Q: The target is a stress-response A/B barrel domain-containing protein from Agromyces: MIRHVVLFKLTDPVPGAVPRPFETLRDALEPLATSVPGVLSLRVSADPGTIDRHWHAVLETEHDSWDDLARYQDHPAHRRAVATIDAIVAERAVVDYER

The starting antibody Fv, numbered sequentially along its heavy (H:) and light (L:) chains, is: VH: EVQLQQSGPELVQPGASVKISCKTSGYTSSSYIIHWVKQSHGKSLEWIGGILGDSGYTSYKQSFKDKATLTVDKSSSTAYMELNSLTSEDSAVYYCATGDFKYWGQGTLVTVSA VL: DILLTQSPAILSVSPGERVSFSCRASQSVDDILHWFQQRINGSPRLLIEYASTLQSGIPSRFSGSGSGTDFTLTINSVESEDIADYYCQQGYDPPITFGSGTKLEIK

Folding the sequences together gives this model.
């Protein structure tokens, strides 16, 4: 079981504009749960936003093998999701580990 | 190890609804993915849709959007599929499967008869 | 939706023979094509993922090949336990779709 954890720093929201950066992130990533075979679990969550030095959001996924994780990352749906979020992701940090 | 246990066979009348359960065990995350698949007698497998166990996010094949409703109960680790307005075309075996299709339930036979 | 067409509908072979199952996609699915076995009264069982990757616990007589639109599942030397229906599945573009199936019979 491989756990894939991605932390995001998002761009500042434009006042009055929708969708907000987290909404864009969630709407792009959550559909990967059902469009990419080989994803066992997926969660997209926002930080409460009360501590300035905290990162803003997290993606957590689980995969049966390192190969399944690599295939998830290379999947066309994943590539489209990454392209969609590039405009609202300022930074990301990744930890992958075996459970 | 991951295991999926489905509810037993259903014999129902046309126009009724049925709710099939899929109890999951062996997952370490509550945000698991369950796919639902239909197999009519002597025919191929047809993907119905999928559900994300934590958020309840659902995706459906277009032809099933008005037929099937997917839900989860996080407290019991059970996914459900409800089929409404049943006709003879809905008579099939229905499977649940993990997000990678490596683990499948045993199937639930639904028979729609007058 | 991506249509997967399997041929032939029925394969009838003798034990020990080499057999090949064909799956053709209506458009390219790269190598995101998976193979399943379903024995009578059984649930589907994943054999091959990504066209050629043999799953853990699946006998080495099974192999897969192909990319784009044309895919092949091969059993090098058929055994009686291989009597089953075989399905391909694409996960390239939603919705996920399965092929029409090929029934393997042993003479």

A: All structures and binding outcomes here are computed predictions, not measurements.

Q: What do L:Tyr50 to Ser, L:Gly91 to Thr, L:Tyr92 to Trp and L:Ile96 to Leu do to binding?

A: Predicted binding becomes far weaker, with no reliable pose. In the template, the best design so far, L:Tyr50 and L:Ile96 contact target Pro37, L:Gly91's backbone hydrogen-bonds to target His75, and L:Tyr92 rests on target Pro76. Disturbing any of these could be responsible.

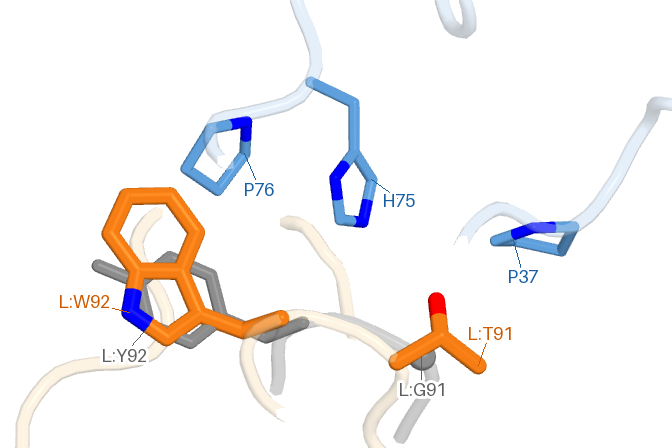
L:Gly91 to Thr and L:Tyr92 to Trp near Pro37, His75 and Pro76, with old side chains gray, new ones orange and target residues blue. Each close-up shows one of several predicted models, with close polar atoms joined by dashes; some don't hold up in repeat predictions, and the text doesn't count them.

Q: Where does a variant with H:Tyr57 to Asn and H:Asp100 to Tyr stand?

A: Level with the template in the prediction, so it is set aside. H:Asn57 hydrogen-bonds to target Glu30 but leaves Pro31. H:Tyr100 removes a negative charge near target Asp64 and Asp68 and lies against Pro37. However, H:Ile33 loses its backbone bond to target Leu40, so gains and losses may cancel.

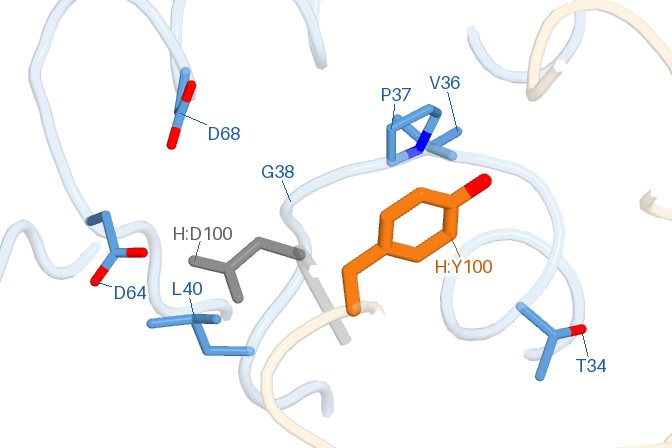
H:Asp100 to Tyr near target Pro37, Leu40, Asp64 and Asp68.

Q: Are H:Tyr57 to Phe and H:Gly99 to Asn an improvement?

A: Yes, a predicted improvement, and this becomes the template. H:Phe57 keeps the ring against target Glu30 and Pro31. In CDR-H3, glycine's backbone bond to target Gly38 gives way to H:Asn99 bonds with the backbone of Ala33, Val36 and Val39. An amide suits exposed backbone at a helix end, which may explain the gain, though neither mutation appears alone.

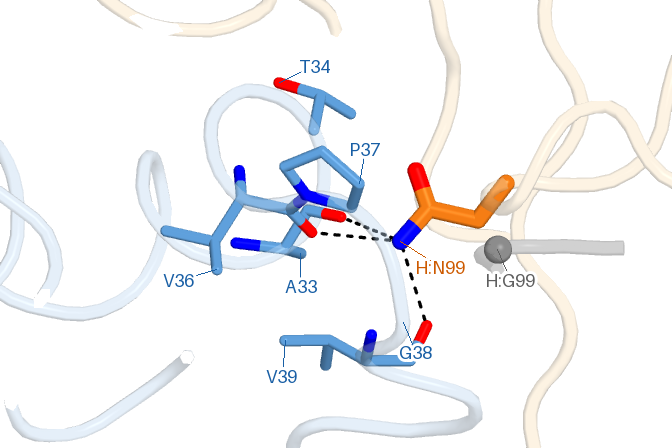
H:Gly99 to Asn beside target Ala33, Val36 and Val39.

Q: Do H:Ser29 to Asn, H:Tyr32 to Asn, H:Asn99 to Gly and L:Ile32 to Ala give better affinity?

A: No, far poorer predicted affinity, and the pose is uncertain. The step removes the H:Asn99 amide, alters H:Ser29, which bonds to target Leu40's backbone, and trims L:Ile32 where it meets target Pro76. H:Tyr32 has no lasting target contact but might support its loop.

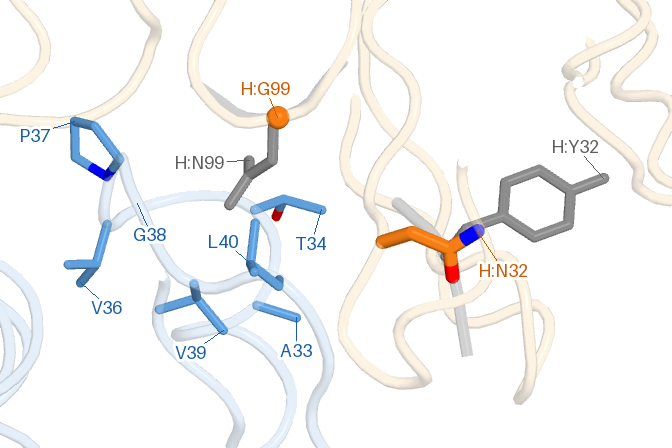
H:Asn99 to Gly and H:Tyr32 to Asn, overlaid on the template's pose near target Ala33 through Leu40.

Q: Is binding worse or better with H:His35 to Asn and H:Leu52 to Arg?

A: Much worse, as modelled, with no dependable complex. H:His35 sits against target Thr34, and H:Leu52 against target Ala33 and Leu42. Arginine plausibly fits that hydrophobic patch badly, though losing the histidine may also matter.

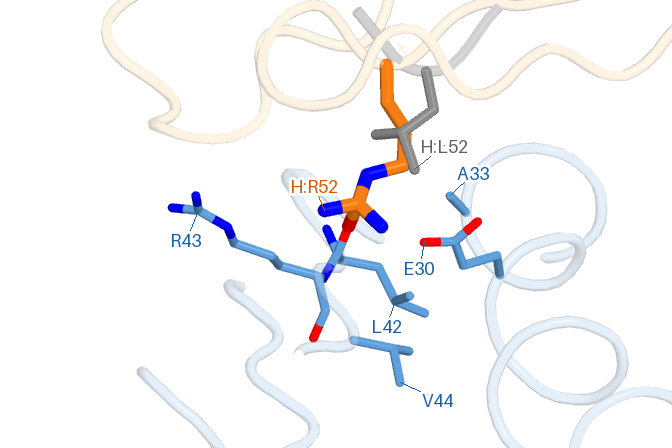
H:Leu52 to Arg near target Glu30, Ala33, Leu42 and Arg43.

Q: What consequence do H:Ser30 to Asp and H:Ser31 to Ala have?

A: Essentially none on predicted binding, and the template stays. In CDR-H1, position 30 goes from grazing target Glu62 to a salt bridge with Arg43. Position 31 moves from target Ser41 to Arg43 and pairs with Leu42's backbone. The loss of H:Ser29's bond to target Leu40 may offset this.

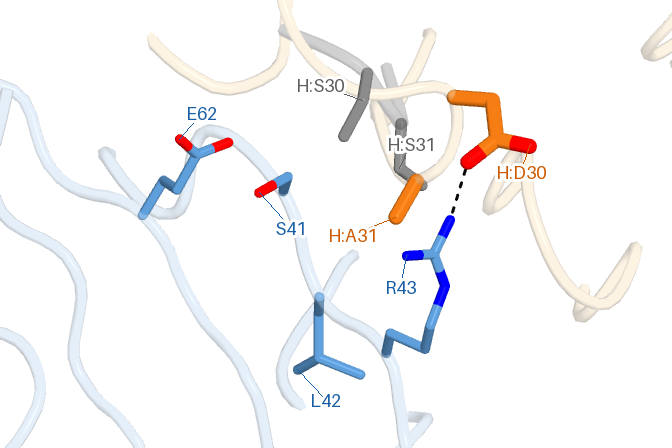
H:Ser30 to Asp and H:Ser31 to Ala near target Leu42, Arg43 and Glu62.

Q: Where do H:Ile51 to Thr, H:Phe57 to Ala, H:Asn99 to Thr and L:Tyr92 to Ile place the design?

A: Far behind in predicted binding, without a credible pose. The rings against target Pro31 and Pro76 both go, and threonine may not reach the backbone that H:Asn99 binds. H:Ile51 only brushes target Thr34. The effects cannot be separated.

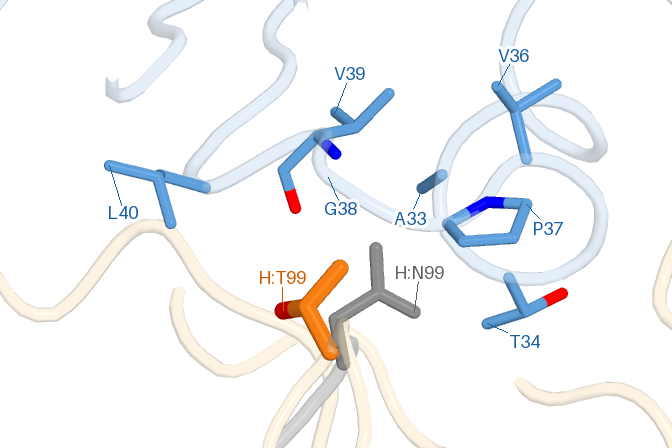
H:Asn99 to Thr, overlaid on the template's pose near target Ala33, Val36 and Val39.

Q: Do H:Ser31 to Ala and H:His35 to Tyr improve binding?

A: No, they are a predicted regression. H:Ala31 again pairs with target Leu42, while H:Tyr35 keeps histidine's contact with target Thr34 and adds a bond to Ala33's backbone. These contacts do not explain the drop. Since H:Ala31 is tolerated alongside H:Asp30, the bulkier tyrosine is the likelier cause.

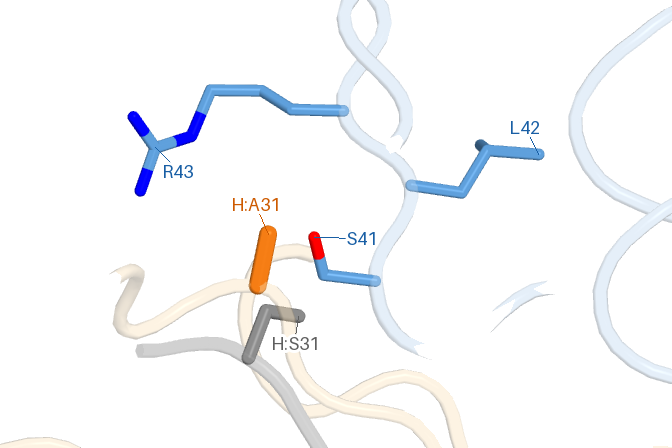
H:Ser31 to Ala beside target Ser41, Leu42 and Arg43.

Q: Do H:Gly50 to Asp and L:Tyr50 to Ser raise affinity?

A: No, computed affinity is far poorer, and no clear pose emerges. H:Gly50 just reaches target Thr34, perhaps leaving little room for a charged side chain. Serine also removes the L:Tyr50 ring that lies against target Arg71.

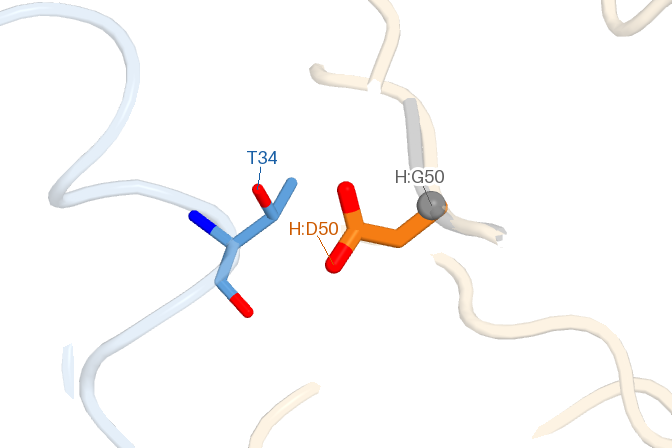
H:Gly50 to Asp, overlaid on the template's pose beside target Thr34.

Q: Is binding better or worse with H:Ser29 to Phe, H:Ser59 to Tyr, H:Asn99 to Gln and L:Tyr50 to Asp?

A: Far worse by prediction, with the placement unresolved. Large rings replace serines near target Leu40 and Thr34, and glutamine lengthens the amide that binds target backbone. Aspartate could in principle pair with target Arg71, but brings negative charge near Asp68. No single culprit can be named.

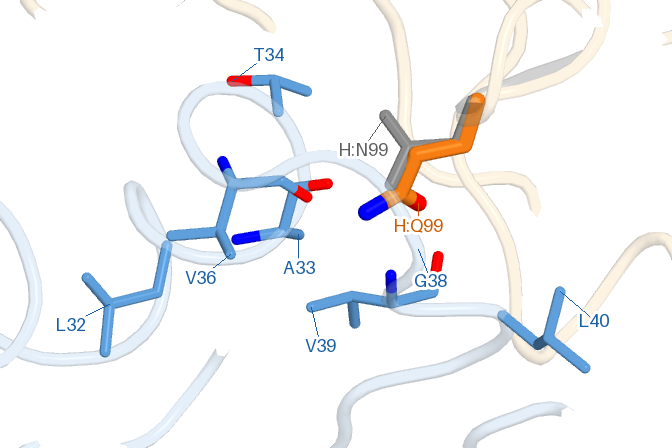
H:Asn99 to Gln, overlaid on the template's pose near target Ala33, Val36 and Val39.

Q: What follows from H:Asn99 to Gly and H:Asp100 to Asn?

A: Predicted binding is about unchanged, so neither is adopted. H:Gly99 gives up asparagine's bonds and only skims target Leu40. H:Asn100 sheds the charge clash with target Asp64, touches Pro37 and bonds to Gly38's backbone, while H:Ser59 gains a bond to target Thr34. These gains may compensate, so H:Asn99 appears dispensable in this setting.

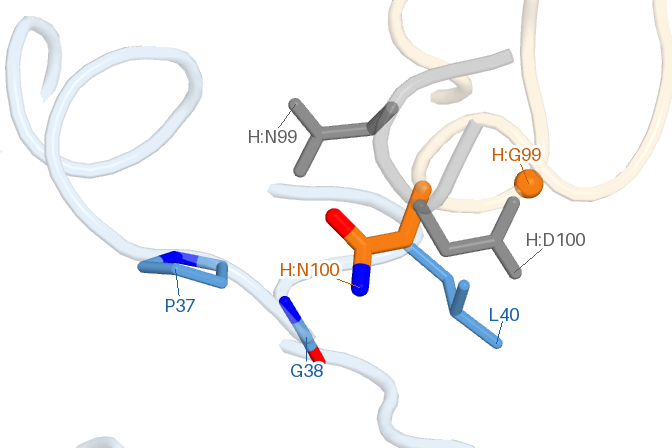
H:Asn99 to Gly and H:Asp100 to Asn near target Pro37, Gly38 and Leu40, with the old binder overlaid on the new pose.

Q: Where does a variant with H:Ser30 to Asp and L:Pro94 to Glu stand?

A: Ahead in predicted binding, and it becomes the template. In CDR-L3, proline hardly reaches target Ser35 and Arg80, whereas L:Glu94 hydrogen-bonds to target Thr34 and the backbone of Ser35. H:Asp30 only grazes target Arg43 here and brings no gain when paired with H:Ala31, so the longer, polar glutamate is the likelier contributor.

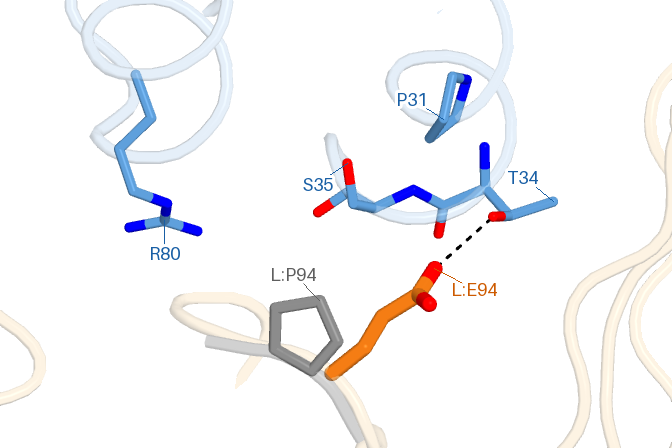
L:Pro94 to Glu near target Thr34, Ser35 and Arg80.

Q: Are H:Gly50 to Gln and H:Ser55 to His an improvement?

A: No, a large predicted regression, with no trustworthy pose. Glutamine may crowd target Thr34, as suspected for aspartate at H:Gly50. Histidine also replaces the small hydroxyl through which H:Ser55 bonds to target Glu30.

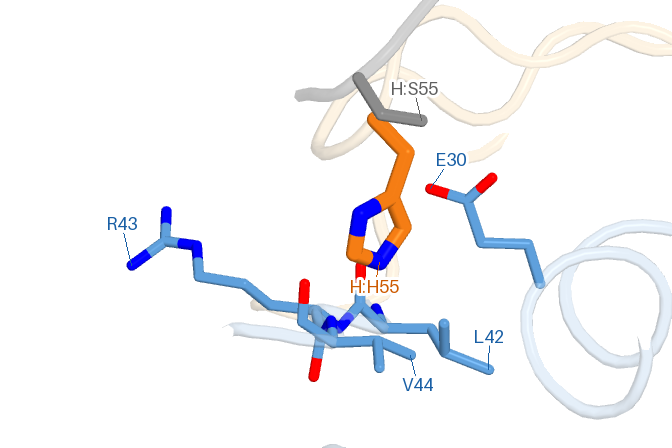
H:Ser55 to His, overlaid on the template's pose near target Glu30 and Arg43.

Q: Do H:Leu52 to Trp, H:Ser55 to Val, H:Phe57 to Tyr and L:Tyr92 to His give better affinity?

A: No, expected affinity is much poorer, and the complex is ill-defined. Tryptophan may overfill leucine's place against target Ala33 and Leu42, and valine cannot keep serine's bond to target Glu30. The rings facing target Pro31 and Pro76 change too, so blame remains uncertain.

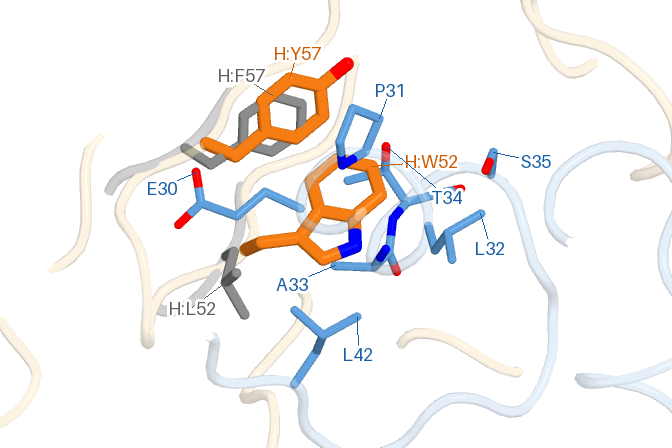
H:Leu52 to Trp and H:Phe57 to Tyr, overlaid on the template's pose near target Pro31, Ala33 and Leu42.

Q: Is binding worse or better with H:Ser31 to Ala, H:Gly53 to Ala, H:Asp100 to Asn and L:Thr53 to Lys?

A: Better, as predicted, and this becomes the template. H:Asn100 turns repulsion with target Asp64 into a hydrogen bond and touches Leu40. L:Lys53 forms a salt bridge with target Asp67, where threonine has no steady contact. H:Ala31 pairs with target Leu42's backbone and meets Arg43, while position 53 of the heavy chain still has no lasting contact. Better charge matching is a plausible reason, but no mutation is isolated.

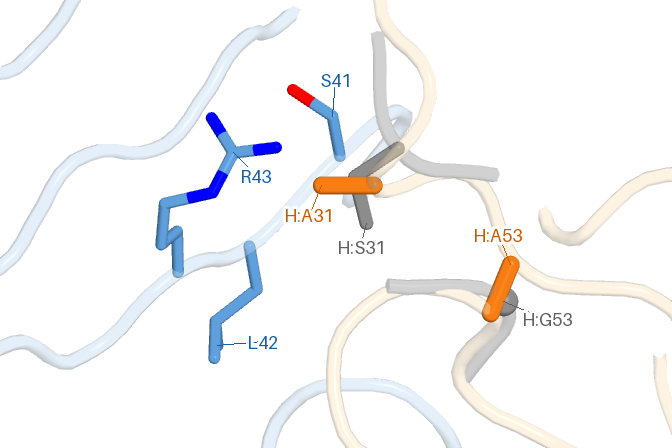
H:Ser31 to Ala and H:Gly53 to Ala near target Ser41, Leu42 and Arg43.

Q: What effect do H:Ile51 to Pro and L:Tyr50 to Leu have?

A: Modelled binding becomes far weaker, with no convincing pose. H:Ile51 scarcely meets target Thr34, but proline could distort the strand entering CDR-H2. Leucine removes the ring against target Arg71. Every variant replacing L:Tyr50 fares badly, though always with other mutations present.

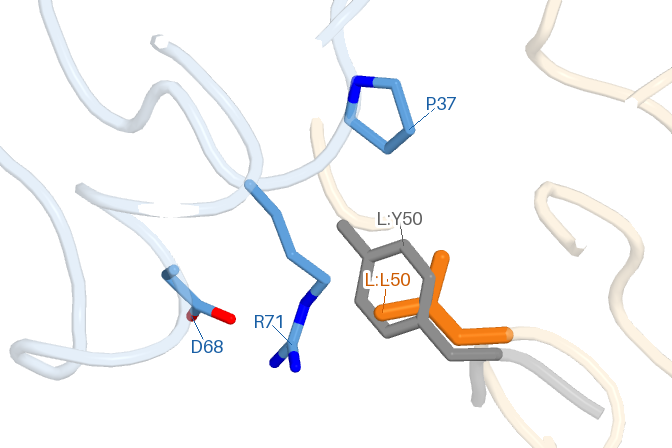
L:Tyr50 to Leu near target Pro37, Asp68 and Arg71.

Q: Where do H:Asp54 to Glu and H:Phe57 to Tyr leave the design?

A: Level in predicted binding, and the template stays. H:Glu54 keeps the salt bridge with target Arg43, but its longer side chain approaches the like-charged Glu30. H:Tyr57 keeps the contacts with target Glu30 and Pro31 and adds Thr34, suggesting either ring serves.

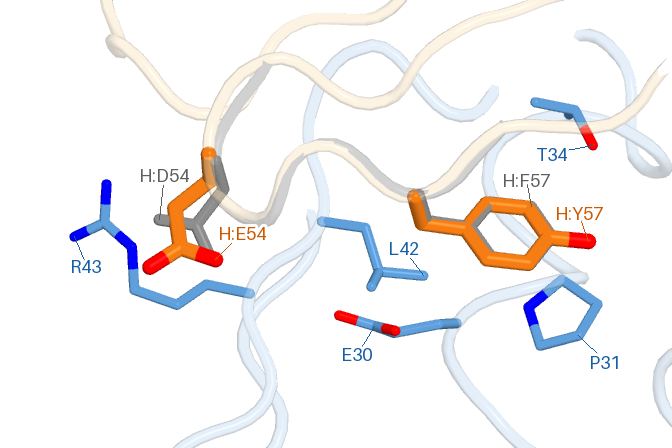
H:Asp54 to Glu and H:Phe57 to Tyr near target Glu30, Pro31 and Arg43.

Q: Do H:Ile33 to Glu and H:Ser59 to Leu improve binding?

A: No, they are a large predicted regression. H:Ile33 nestles against target Ala33, Val39 and Ser41, whereas glutamate touches only Thr34. Position 59 barely reaches target Thr34 with either side chain. The L:Lys53 salt bridge and the L:Glu94 bond to target Thr34 also vanish, suggesting that a charge at this largely nonpolar spot shifts the whole interface.

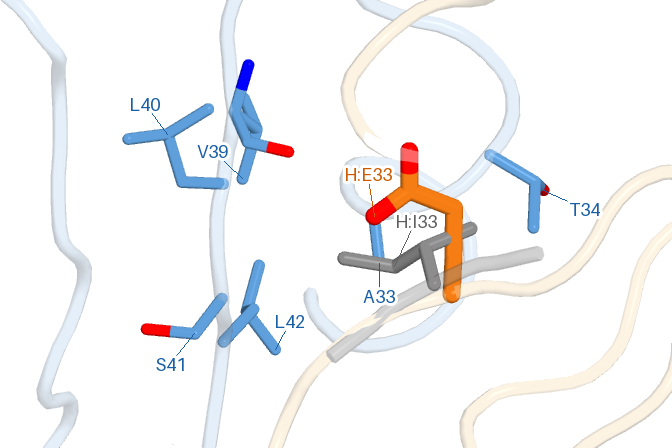
H:Ile33 to Glu near target Ala33, Thr34, Val39 and Ser41.

Q: Which design is best overall?

A: The template from step 15, predicted to bind far better than the start, with a confidently modelled interface. It carries H:Asp30, H:Ala31, H:Ala53, H:Phe57, H:Asn99, H:Asn100, L:Lys53 and L:Glu94: VH: EVQLQQSGPELVQPGASVKISCKTSGYTSDAYIIHWVKQSHGKSLEWIGGILADSGFTSYKQSFKDKATLTVDKSSSTAYMELNSLTSEDSAVYYCATNNFKYWGQGTLVTVSA VL: DILLTQSPAILSVSPGERVSFSCRASQSVDDILHWFQQRINGSPRLLIEYASKLQSGIPSRFSGSGSGTDFTLTINSVESEDIADYYCQQGYDEPITFGSGTKLEIK

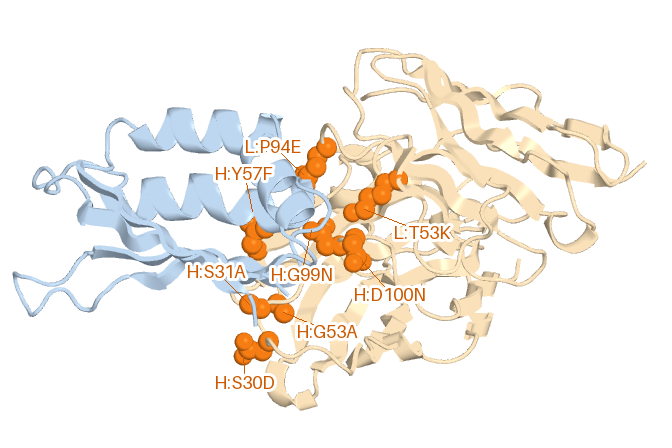
The final complex, target pale blue and binder pale orange, with side chains that differ from the start as orange spheres.

Q: What does this target want from a binder?

A: The predictions favor medium-sized hydrophobic side chains at H:Ile33 and H:Leu52, against target Ala33, Val39 and Leu42. They favor rings at H:Phe57, L:Tyr50 and L:Tyr92, against target Pro31, Arg71 and Pro76. Hydrogen bonding suits the target's helix and following loop: H:Ser55 to Glu30, L:Glu94 to Thr34 and Ser35, and H:Asn99 to exposed backbone.

Around these, charges should be complementary. Acidic H:Asp30, H:Asp54, L:Asp31 and L:Asp93 face target Arg43, Arg71 and Arg80, while neutral H:Asn100 and basic L:Lys53 face target Asp64 and Asp67.

The predictions disfavor charge at H:Ile33 or H:Leu52, added bulk at H:His35, H:Gly50 or H:Leu52, and loss of the L:Tyr50 ring. Because the mutations come in groups, these preferences are inferences rather than isolated effects.